Client: My target is an acyl carrier protein from an unclassified Streptomyces: MVEAADTSSEAVFNQVVDVLVDELGVPRSKITPESHVFRDLGLDSLDLMTAVTLFEGRFGVTILDEDIGHMVVVQDAADVVLSKVRS

My starting design is a 92-residue minibinder: PRPPTPKEFRRKLKEFHREFRRVAREKFPDPEEFEEVMREFLRLMRELLRIGEEGLEEAVEFVEDLKDIVEENEPEGLEEAREMLREFLRRQ

In silico complex, binder last:
Amino acid sequence: MVEAADTSSEAVFNQVVDVLVDELGVPRSKITPESHVFRDLGLDSLDLMTAVTLFEGRFGVTILDEDIGHMVVVQDAADVVLSKVRS
Amino acid sequence: PRPPTPKEFRRKLKEFHREFRRVAREKFPDPEEFEEVMREFLRLMRELLRIGEEGLEEAVEFVEDLKDIVEENEPEGLEEAREMLREFLRRQ
């Protein structure tokens, strides 16, 4: 944790997108707030777990299994992360 | 040879996940049992994803060993692999 993360709603969303692009290889053009993580982005369950682990490291937060169950579209992931950093 | 990167480890995990799922579909024809086995398996995979870079060399080798056990498709191979996973994670 060398850098403090910007916790604005827009900044969190952009960093979530950066993880999907840079670490999971999702084309940036496929990503909107409404993109379905499995159907639209082509991720599987392990990919989602990978993304969550990377979010935890980047934002210094803990994301619970019950939180993951609510991540259907990209905005859901950003909302969960935002809620954890503001706790 | 240089130590594995996090991306290389994640690739090995995807290969293991794919093989585990393939075998579990054969061994657990009841959909409820299959889903329960896979749910626990994914929880264990998440714990592996939290391994720091200093543990990656050991973790990659371990995952390859588990993949071999699962690929042999012996009667108790999936349960053996899951138990070995729990033990490995407990030591981390």
């Amino acid at each position: 944790m060398v850098e403090a993360a910007d916790t604005s709603s827009e900044a969190v969303f952009n960093q979530v997108v950066d993880v999907l692009v840079d670490e999971l290889g999702v084309p940036r053009s496929k990503i909107t707030p409404e993109s379905h993580v499995f159907r639209d982005l082509g991720l599987d369950s392990l990919d989602l777990m990978t993304a969550v682990t990377l979010f935890e490291g980047r934002f210094g937060v803990t994301i619970l299994d019950e939180d993951i169950g609510h991540m259907v579209v990209v905005q859901d992931a950003a909302d969960v992360v935002l809620s954890k950093v503001r706790s | 040879p240089r130590p594995p990167t996090p991306k290389e480890f994640r690739r090995k995990l995807k290969e293991f996940h794919r093989e585990f799922r393939r075998v579990a579909r054969e061994k657990f024809p009841d959909p409820e049992e299959f889903e329960e086995v896979m749910r626990e398996f994914l929880r264990l995979m998440r714990e592996l994803l939290r391994i720091g870079e200093e543990g990656l060399e050991e973790a990659v080798e371990f995952v390859e060993d588990l993949k071999d056990i699962v690929e042999e498709n012996e009667p108790e191979g999936l349960e053996e692999a899951r138990e070995m996973l729990r033990e490995f994670l407990r030591r981390q």

How does it sit on the target?

Consultant: All structures and binding outcomes here are predictions, not measurements. Two binder helices meet the target. On the first, Lys7 hydrogen-bonds to the backbone of target Asp22 and touches target Glu23. Binder Arg10 forms a salt bridge with that glutamate, binder Lys14 pairs with target Asp44 and Asp47, and binder His17 rests on target Leu46.

On the second binder helix, Leu42 and Met45 also meet target Leu46, while binder Leu49 lies across target Met49, Thr50 and Thr53. Binder Arg46 pairs with target Glu56 and Asp65, and binder Arg50 shares that glutamate.

Client: Step 1 gives the binder R10L, R46K, L49M and R50Q. Would it outcompete the starting design?

Consultant: No, it is predicted to lose heavily, with no reliable placement on the target. Binder positions 10 and 50 lose the charges that pair with target Glu23 and Glu56. That is a plausible cause, though the mutations at 46 and 49 may contribute.

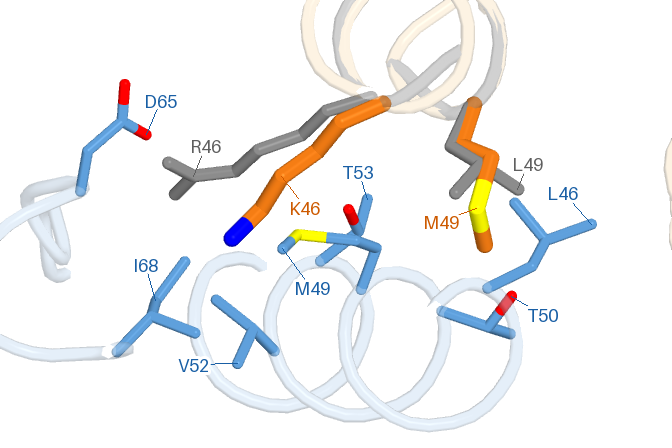
R46K and L49M are overlaid on the earlier pose near target Met49, Thr53 and Asp65, with old side chains gray, new ones orange and target residues blue. Only one of the repeated predictions is pictured each time, with dashes for its possible hydrogen bonds; some don't hold up in repeat predictions, and the text doesn't count them.

Client: Should step 2, with L42I, M45D, L49D and R50F, go into affinity maturation?

Consultant: No, it seems to undermine predicted binding severely, and no dependable complex emerges. Aspartates replace binder side chains that cover target Leu46 and Met49. Burying negative charge there is probably costly, especially on an already acidic surface.

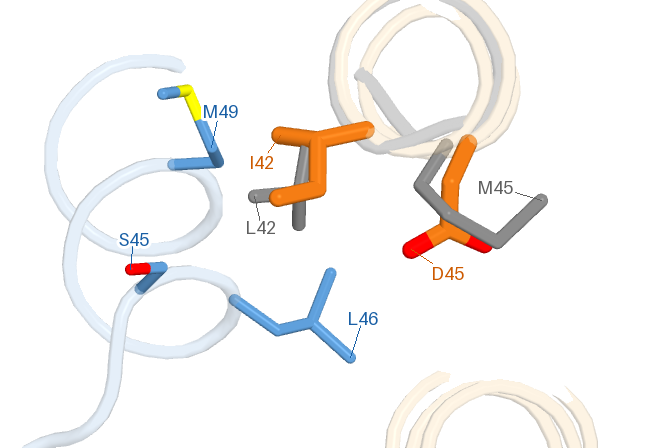
L42I and M45D are overlaid on the earlier pose beside target Ser45, Leu46 and Met49.

Client: Would you expect step 3, with K14F, L42T, R43E and R50W, to loosen the binder's hold?

Consultant: Yes, the modelled hold loosens greatly, leaving the pose uncertain. Aromatic rings cannot replace the salt bridges of binder Lys14 and Arg50, which may explain it. Binder Arg43 has no lasting target contact, but reversing its charge could add repulsion.

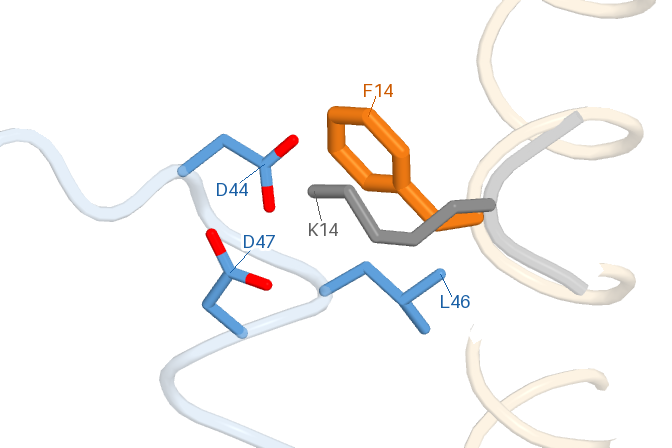
K14F is overlaid on the earlier pose beside target Asp44, Leu46 and Asp47.

Client: Is step 4, with P6R, K7R, R10Y and K27L, favourable for binding?

Consultant: It is predicted to be neutral, so the starting design remains the running best. Binder Tyr10 gives up the salt bridge to target Glu23 but lies against target Thr50 and Leu54. Binder Arg7 now pairs with that glutamate, possibly compensating. Binder positions 6 and 27 make no consistent contact before or after.

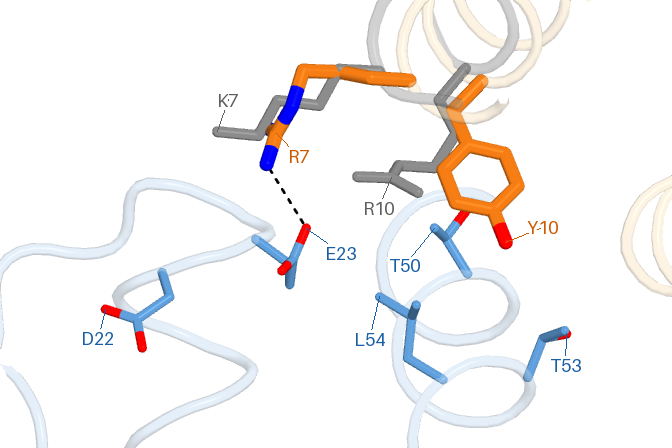
R10Y and K7R appear with target Asp22, Glu23, Thr50 and Leu54.

Client: Tell me what step 5, with R10Y, L42S, R46Y and L49V, does to affinity.

Consultant: It sharply lowers predicted affinity and yields no trustworthy pose. Serine and valine offer less nonpolar surface than the binder's leucines, and both tyrosines remove positive charge. Binder Tyr10 is tolerated in step 4, but there it has Arg7 alongside.

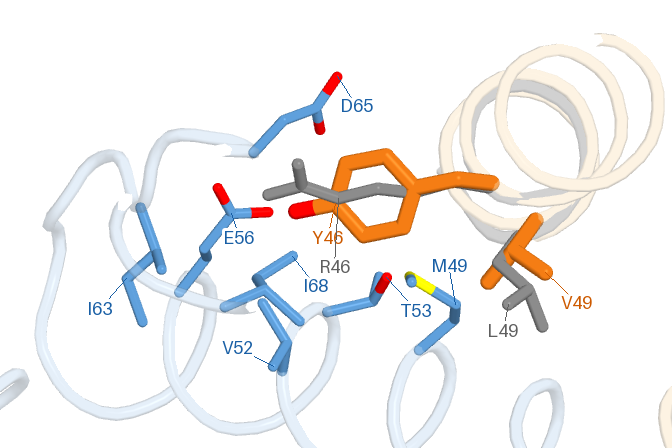
R46Y and L49V are overlaid on the earlier pose near target Met49, Thr53 and Glu56.

Client: Would the step 6 variant, L42A with L49I, outcompete the running best?

Consultant: No, it is expected to lose badly, with no settled placement, although no charge changes. Binder Ala42 probably falls short of target Ser45 and Leu46. Isoleucine branches closer to the backbone than leucine and may fit poorly against target Met49, Thr50 and Thr53. Either mutation could be responsible.

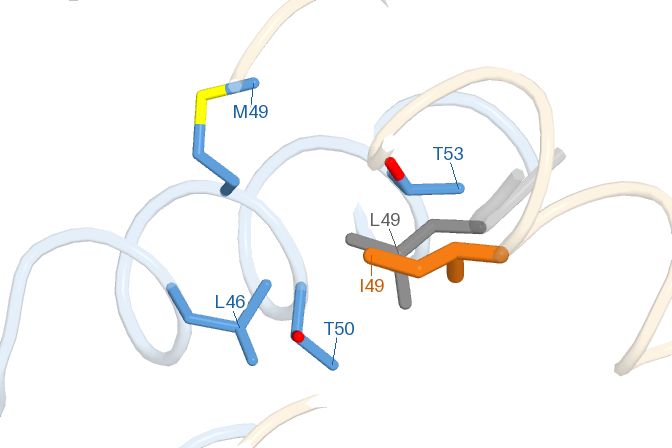
L49I appears with target Leu46, Met49, Thr50 and Thr53.

Client: Should step 7, R46E with L49F, go into affinity maturation?

Consultant: No, computed binding is far weaker. The binder sits differently, and neither new residue keeps a target contact. Binder Glu46 would probably repel target Glu56 and Asp65, the arginine's former partners, while phenylalanine may crowd the leucine's site.

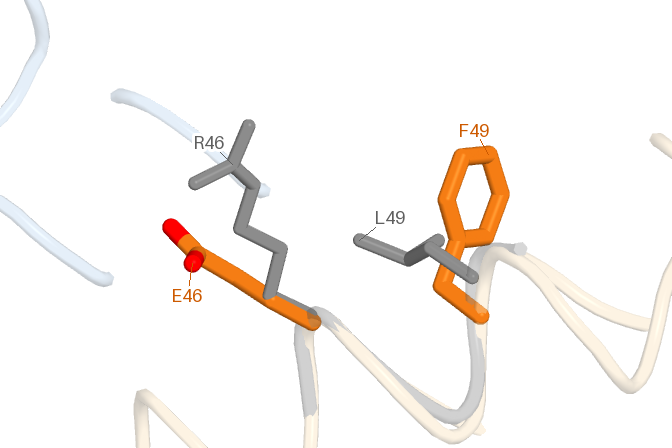
R46E and L49F appear with the old binder overlaid on the new pose and no target residue near enough to draw.

Client: Would step 8, with R10F, L13T, K14Q and R50K, loosen the hold?

Consultant: Yes, the predicted hold is much looser and the pose unresolved. The binder's first helix loses the charges that pair with target Glu23, Asp44 and Asp47, a likely cause. Binder Leu13 only grazes target Leu46, so its share is hard to judge.

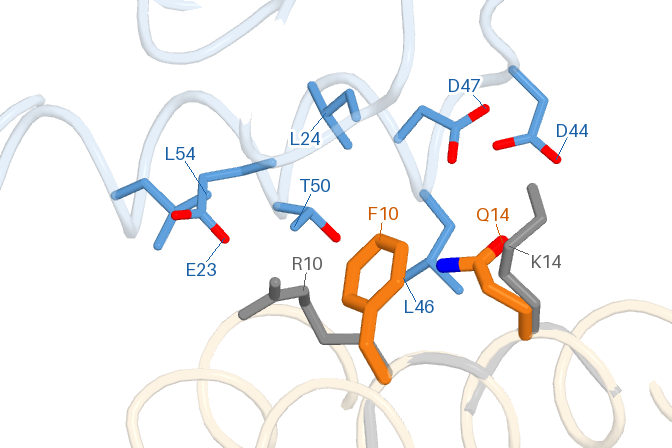
R10F and K14Q are overlaid on the earlier pose near target Glu23, Asp44 and Asp47.

Client: Is step 9, with R10N, R46M, L49S and R50H, a favourable change?

Consultant: No, it is predicted to be strongly unfavourable, with no convincing complex. The binder's arginine partners for target Glu23, Glu56 and Asp65 disappear, and a small polar serine replaces its central leucine. Charge pairing and packing probably both suffer.

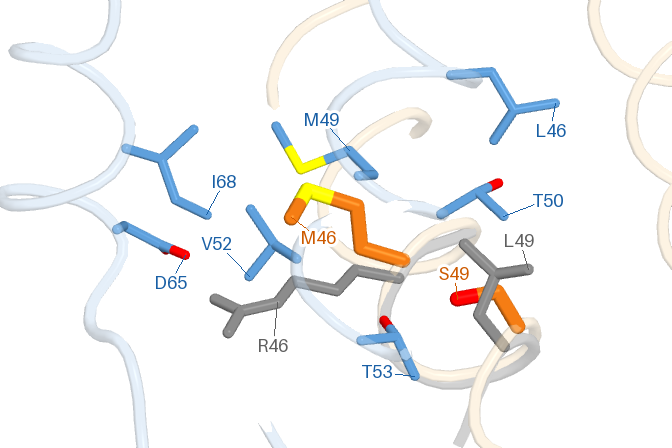
R46M and L49S are overlaid on the earlier pose near target Met49, Thr53 and Asp65.

Client: Tell me what step 10, L13P with M45N, does to affinity.

Consultant: It greatly lowers modelled affinity, and the binder finds no definite position. Proline lacks the backbone hydrogen that a helix uses for bonding, so it may distort the first helix. Asparagine also puts a polar group where binder Met45 meets the nonpolar target Leu46.

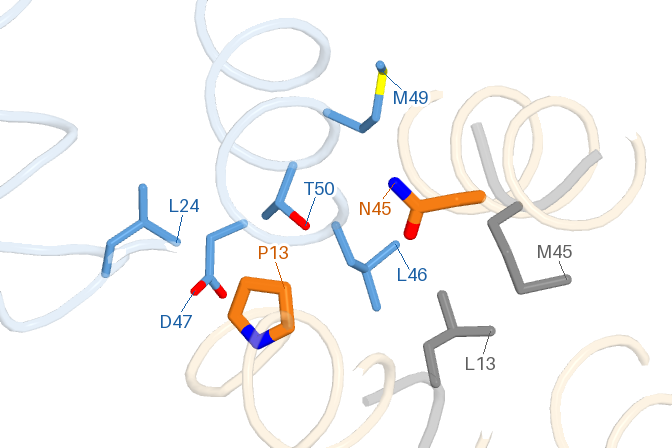
M45N and L13P are overlaid on the earlier pose near target Leu24, Leu46 and Met49.

Client: Would step 11, with R43Y, M45Y, L49R and R50D, outcompete the running best?

Consultant: No, it is predicted to fall far behind, without a credible pose. Binder Arg49 would bring charge into a tightly packed spot, and binder Asp50 would face target Glu56. Even on an acidic target, positive charge presumably needs the right location.

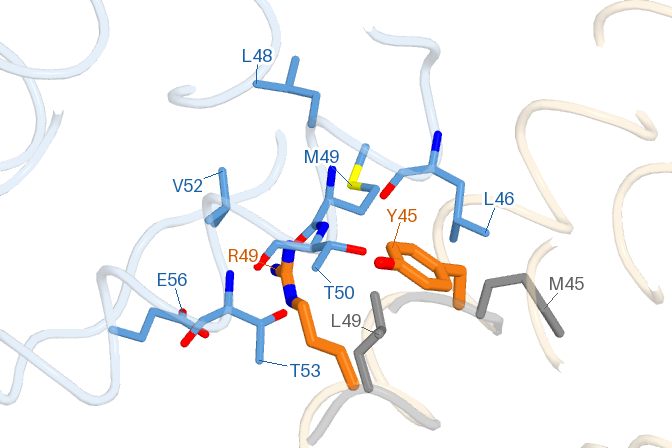
L49R and M45Y are overlaid on the earlier pose near target Leu46, Met49 and Thr53.

Client: Should step 12, with K7N, R10Y, K14H and L42N, go into affinity maturation?

Consultant: No, expected binding drops steeply, and the placement is unreliable. Unlike in step 4, binder position 7 offers no charge to cover for Arg10 at target Glu23. Mostly neutral histidine probably substitutes poorly for binder Lys14, as does polar asparagine for binder Leu42.

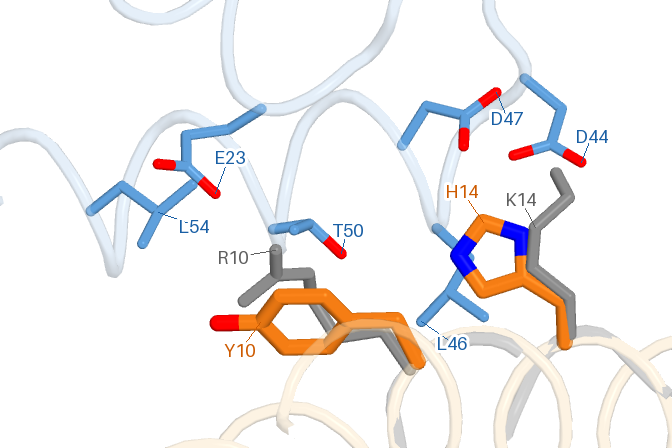
K14H and R10Y are overlaid on the earlier pose near target Glu23, Asp44 and Asp47.

Client: Would you expect step 13, H17Y with I69V, to loosen the hold?

Consultant: No, it is predicted to tighten it, and both mutations enter the running best. Where binder His17 meets only target Leu46, Tyr17 also reaches target Asp44, and binder Leu13 now settles against that same leucine. The larger ring plausibly covers this patch better. Binder position 69, on the third helix, has no stable target contact either way, though an indirect effect remains possible.

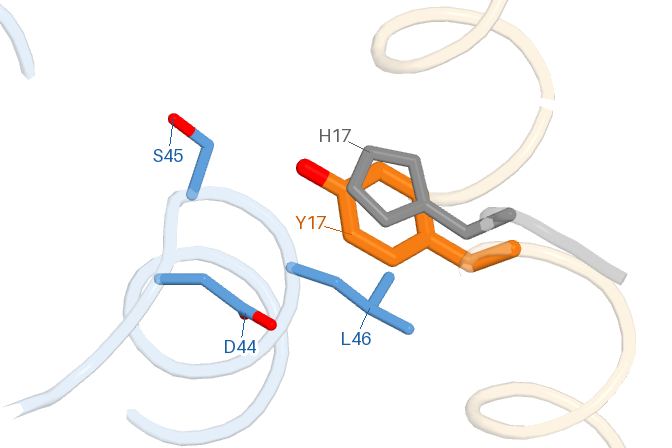
H17Y appears with target Asp44, Ser45 and Leu46.

Client: Is step 14, with P31E, M45A, R46I and D68E, favourable?

Consultant: Yes, predicted binding improves, and all four mutations join the running best. Binder position 46 trades its salt bridges with target Glu56 and Asp65 for packing against target Met49, Val52 and Thr53. Binder Arg50 still pairs with that glutamate and takes over the hydrogen bond to the backbone of target Ile63. Burying nonpolar surface may be worth more here than the lost salt bridges.

Meanwhile, binder Ala45 only brushes target Leu46, binder Lys7 eases off target Glu23, and binder positions 31 and 68 make no regular contact. No single mutation can take the credit.

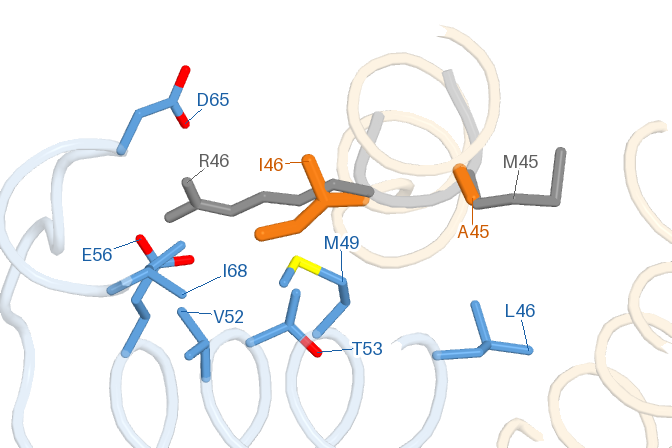
R46I and M45A appear with target Leu46, Met49, Val52 and Thr53.

Client: Tell me what step 15, R10Q with I46R, does to affinity.

Consultant: It lowers predicted affinity. Binder Gln10 still touches target Thr50 but loses the salt bridge to target Glu23. Binder Arg46 regains its salt bridges and takes the backbone bond back from Arg50, while giving up contact with target Val52 and Thr53. Either loss could explain the decline.

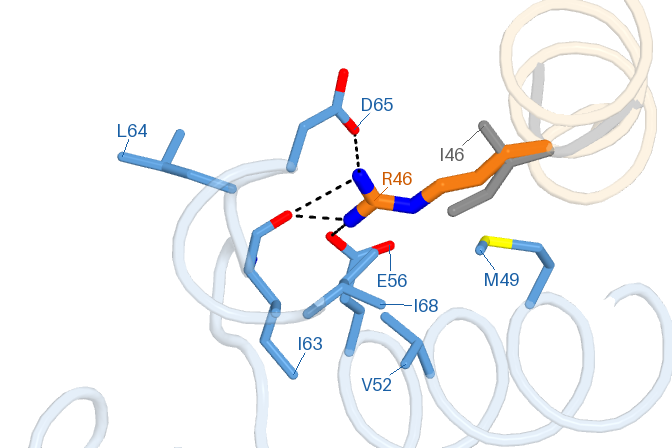
I46R appears with target Met49, Glu56, Ile63, Asp65 and Ile68.

Client: Would step 16, with K7E, R10K, I46M and R50E, outcompete the running best?

Consultant: No, it is expected to lose by a wide margin, with no clear pose. Binder Glu7 would sit near target Asp22 and Glu23, and binder Glu50 near target Glu56. Repulsion at both ends of the interface seems a likelier cause than the two milder mutations.

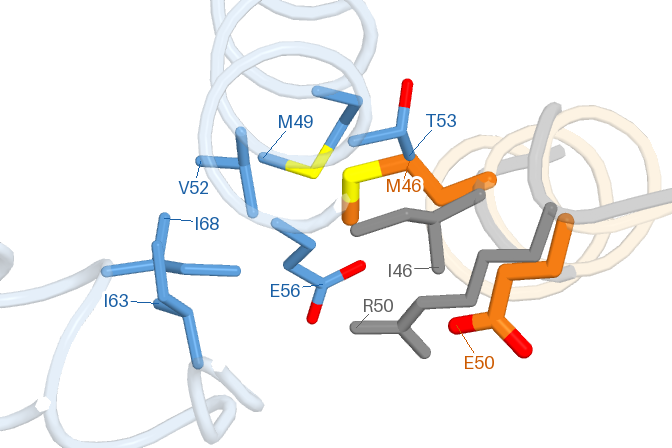
I46M and R50E are overlaid on the earlier pose near target Val52, Glu56 and Ile63.

Client: Should step 17, with R10Y, L13Y, L42F and I46W, go into affinity maturation?

Consultant: No, modelled binding is much poorer and the arrangement uncertain. Bulky rings replace binder side chains already fitted against target Leu46, Met49 and Val52, so crowding is plausible. The binder also loses its charged partner for target Glu23.

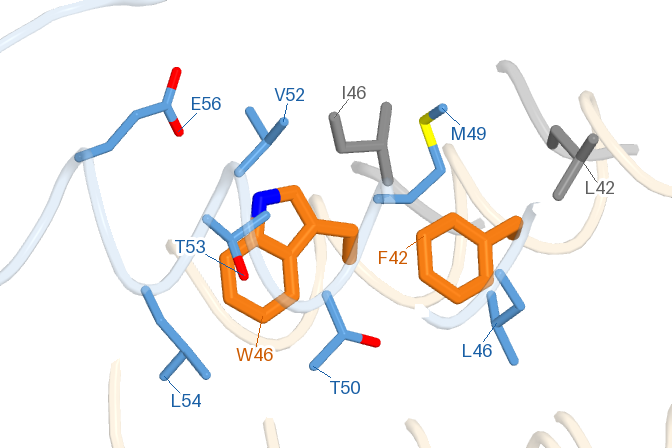
I46W and L42F are overlaid on the earlier pose near target Leu46, Met49 and Val52.

Client: Would step 18, Y17H with I46R, loosen the hold?

Consultant: Yes, the predicted hold loosens. Binder His17 keeps target Leu46 but loses target Asp44, and binder Arg46 again exchanges nonpolar packing for salt bridges. This suggests that binder Tyr17, Ile46 or both contribute to the earlier gains, without separating them.

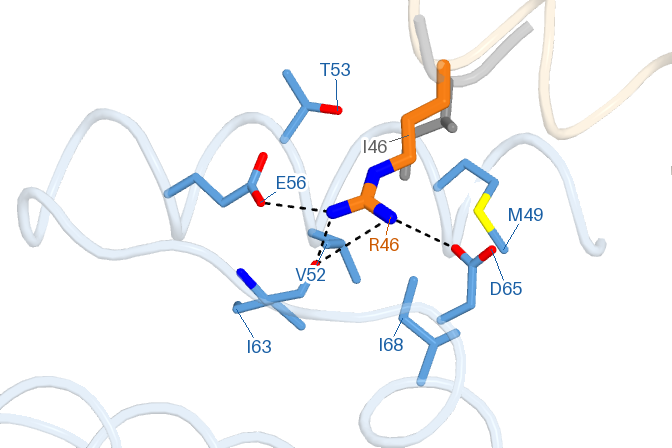
I46R appears with target Met49, Val52, Thr53, Glu56 and Asp65.

Client: Which design is best overall?

Consultant: The step 14 design, carrying H17Y, P31E, M45A, R46I, D68E and I69V. It is predicted to bind far better than the start, with a confidently modelled interface. Its sequence is: PRPPTPKEFRRKLKEFYREFRRVAREKFPDEEEFEEVMREFLRLAIELLRIGEEGLEEAVEFVEDLKEVVEENEPEGLEEAREMLREFLRRQ

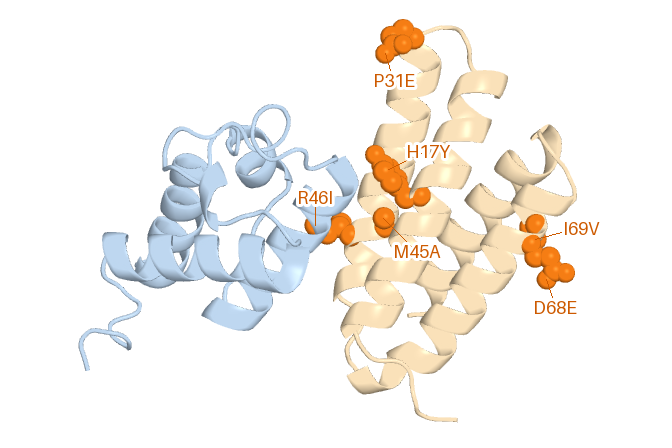
The final complex shows the target in pale blue and the binder in pale orange, with side chains that differ from the start as orange spheres.

Client: What does this target want from a binder?

Consultant: The predictions favour a nonpolar centre flanked by positive charge. Binder Leu13, Tyr17 and Leu42 surround target Leu46, while binder Ile46 and Leu49 cover the target helix from Met49 to Thr53. That suggests medium-sized aliphatic side chains, with a ring at 17. Around them, binder Arg10 pairs with target Glu23, binder Lys14 with target Asp44 and Asp47, and binder Arg50 with target Glu56.

They disfavour acidic residues facing the target, stripping those flanking charges, proline within the first helix, and shrinking, enlarging or adding polarity to the central leucines. Every variant altering binder Leu42 or Leu49 fares much worse, though always alongside other mutations. More salt bridges are not automatically better either: the most favoured design has isoleucine at binder position 46, where arginine would make more.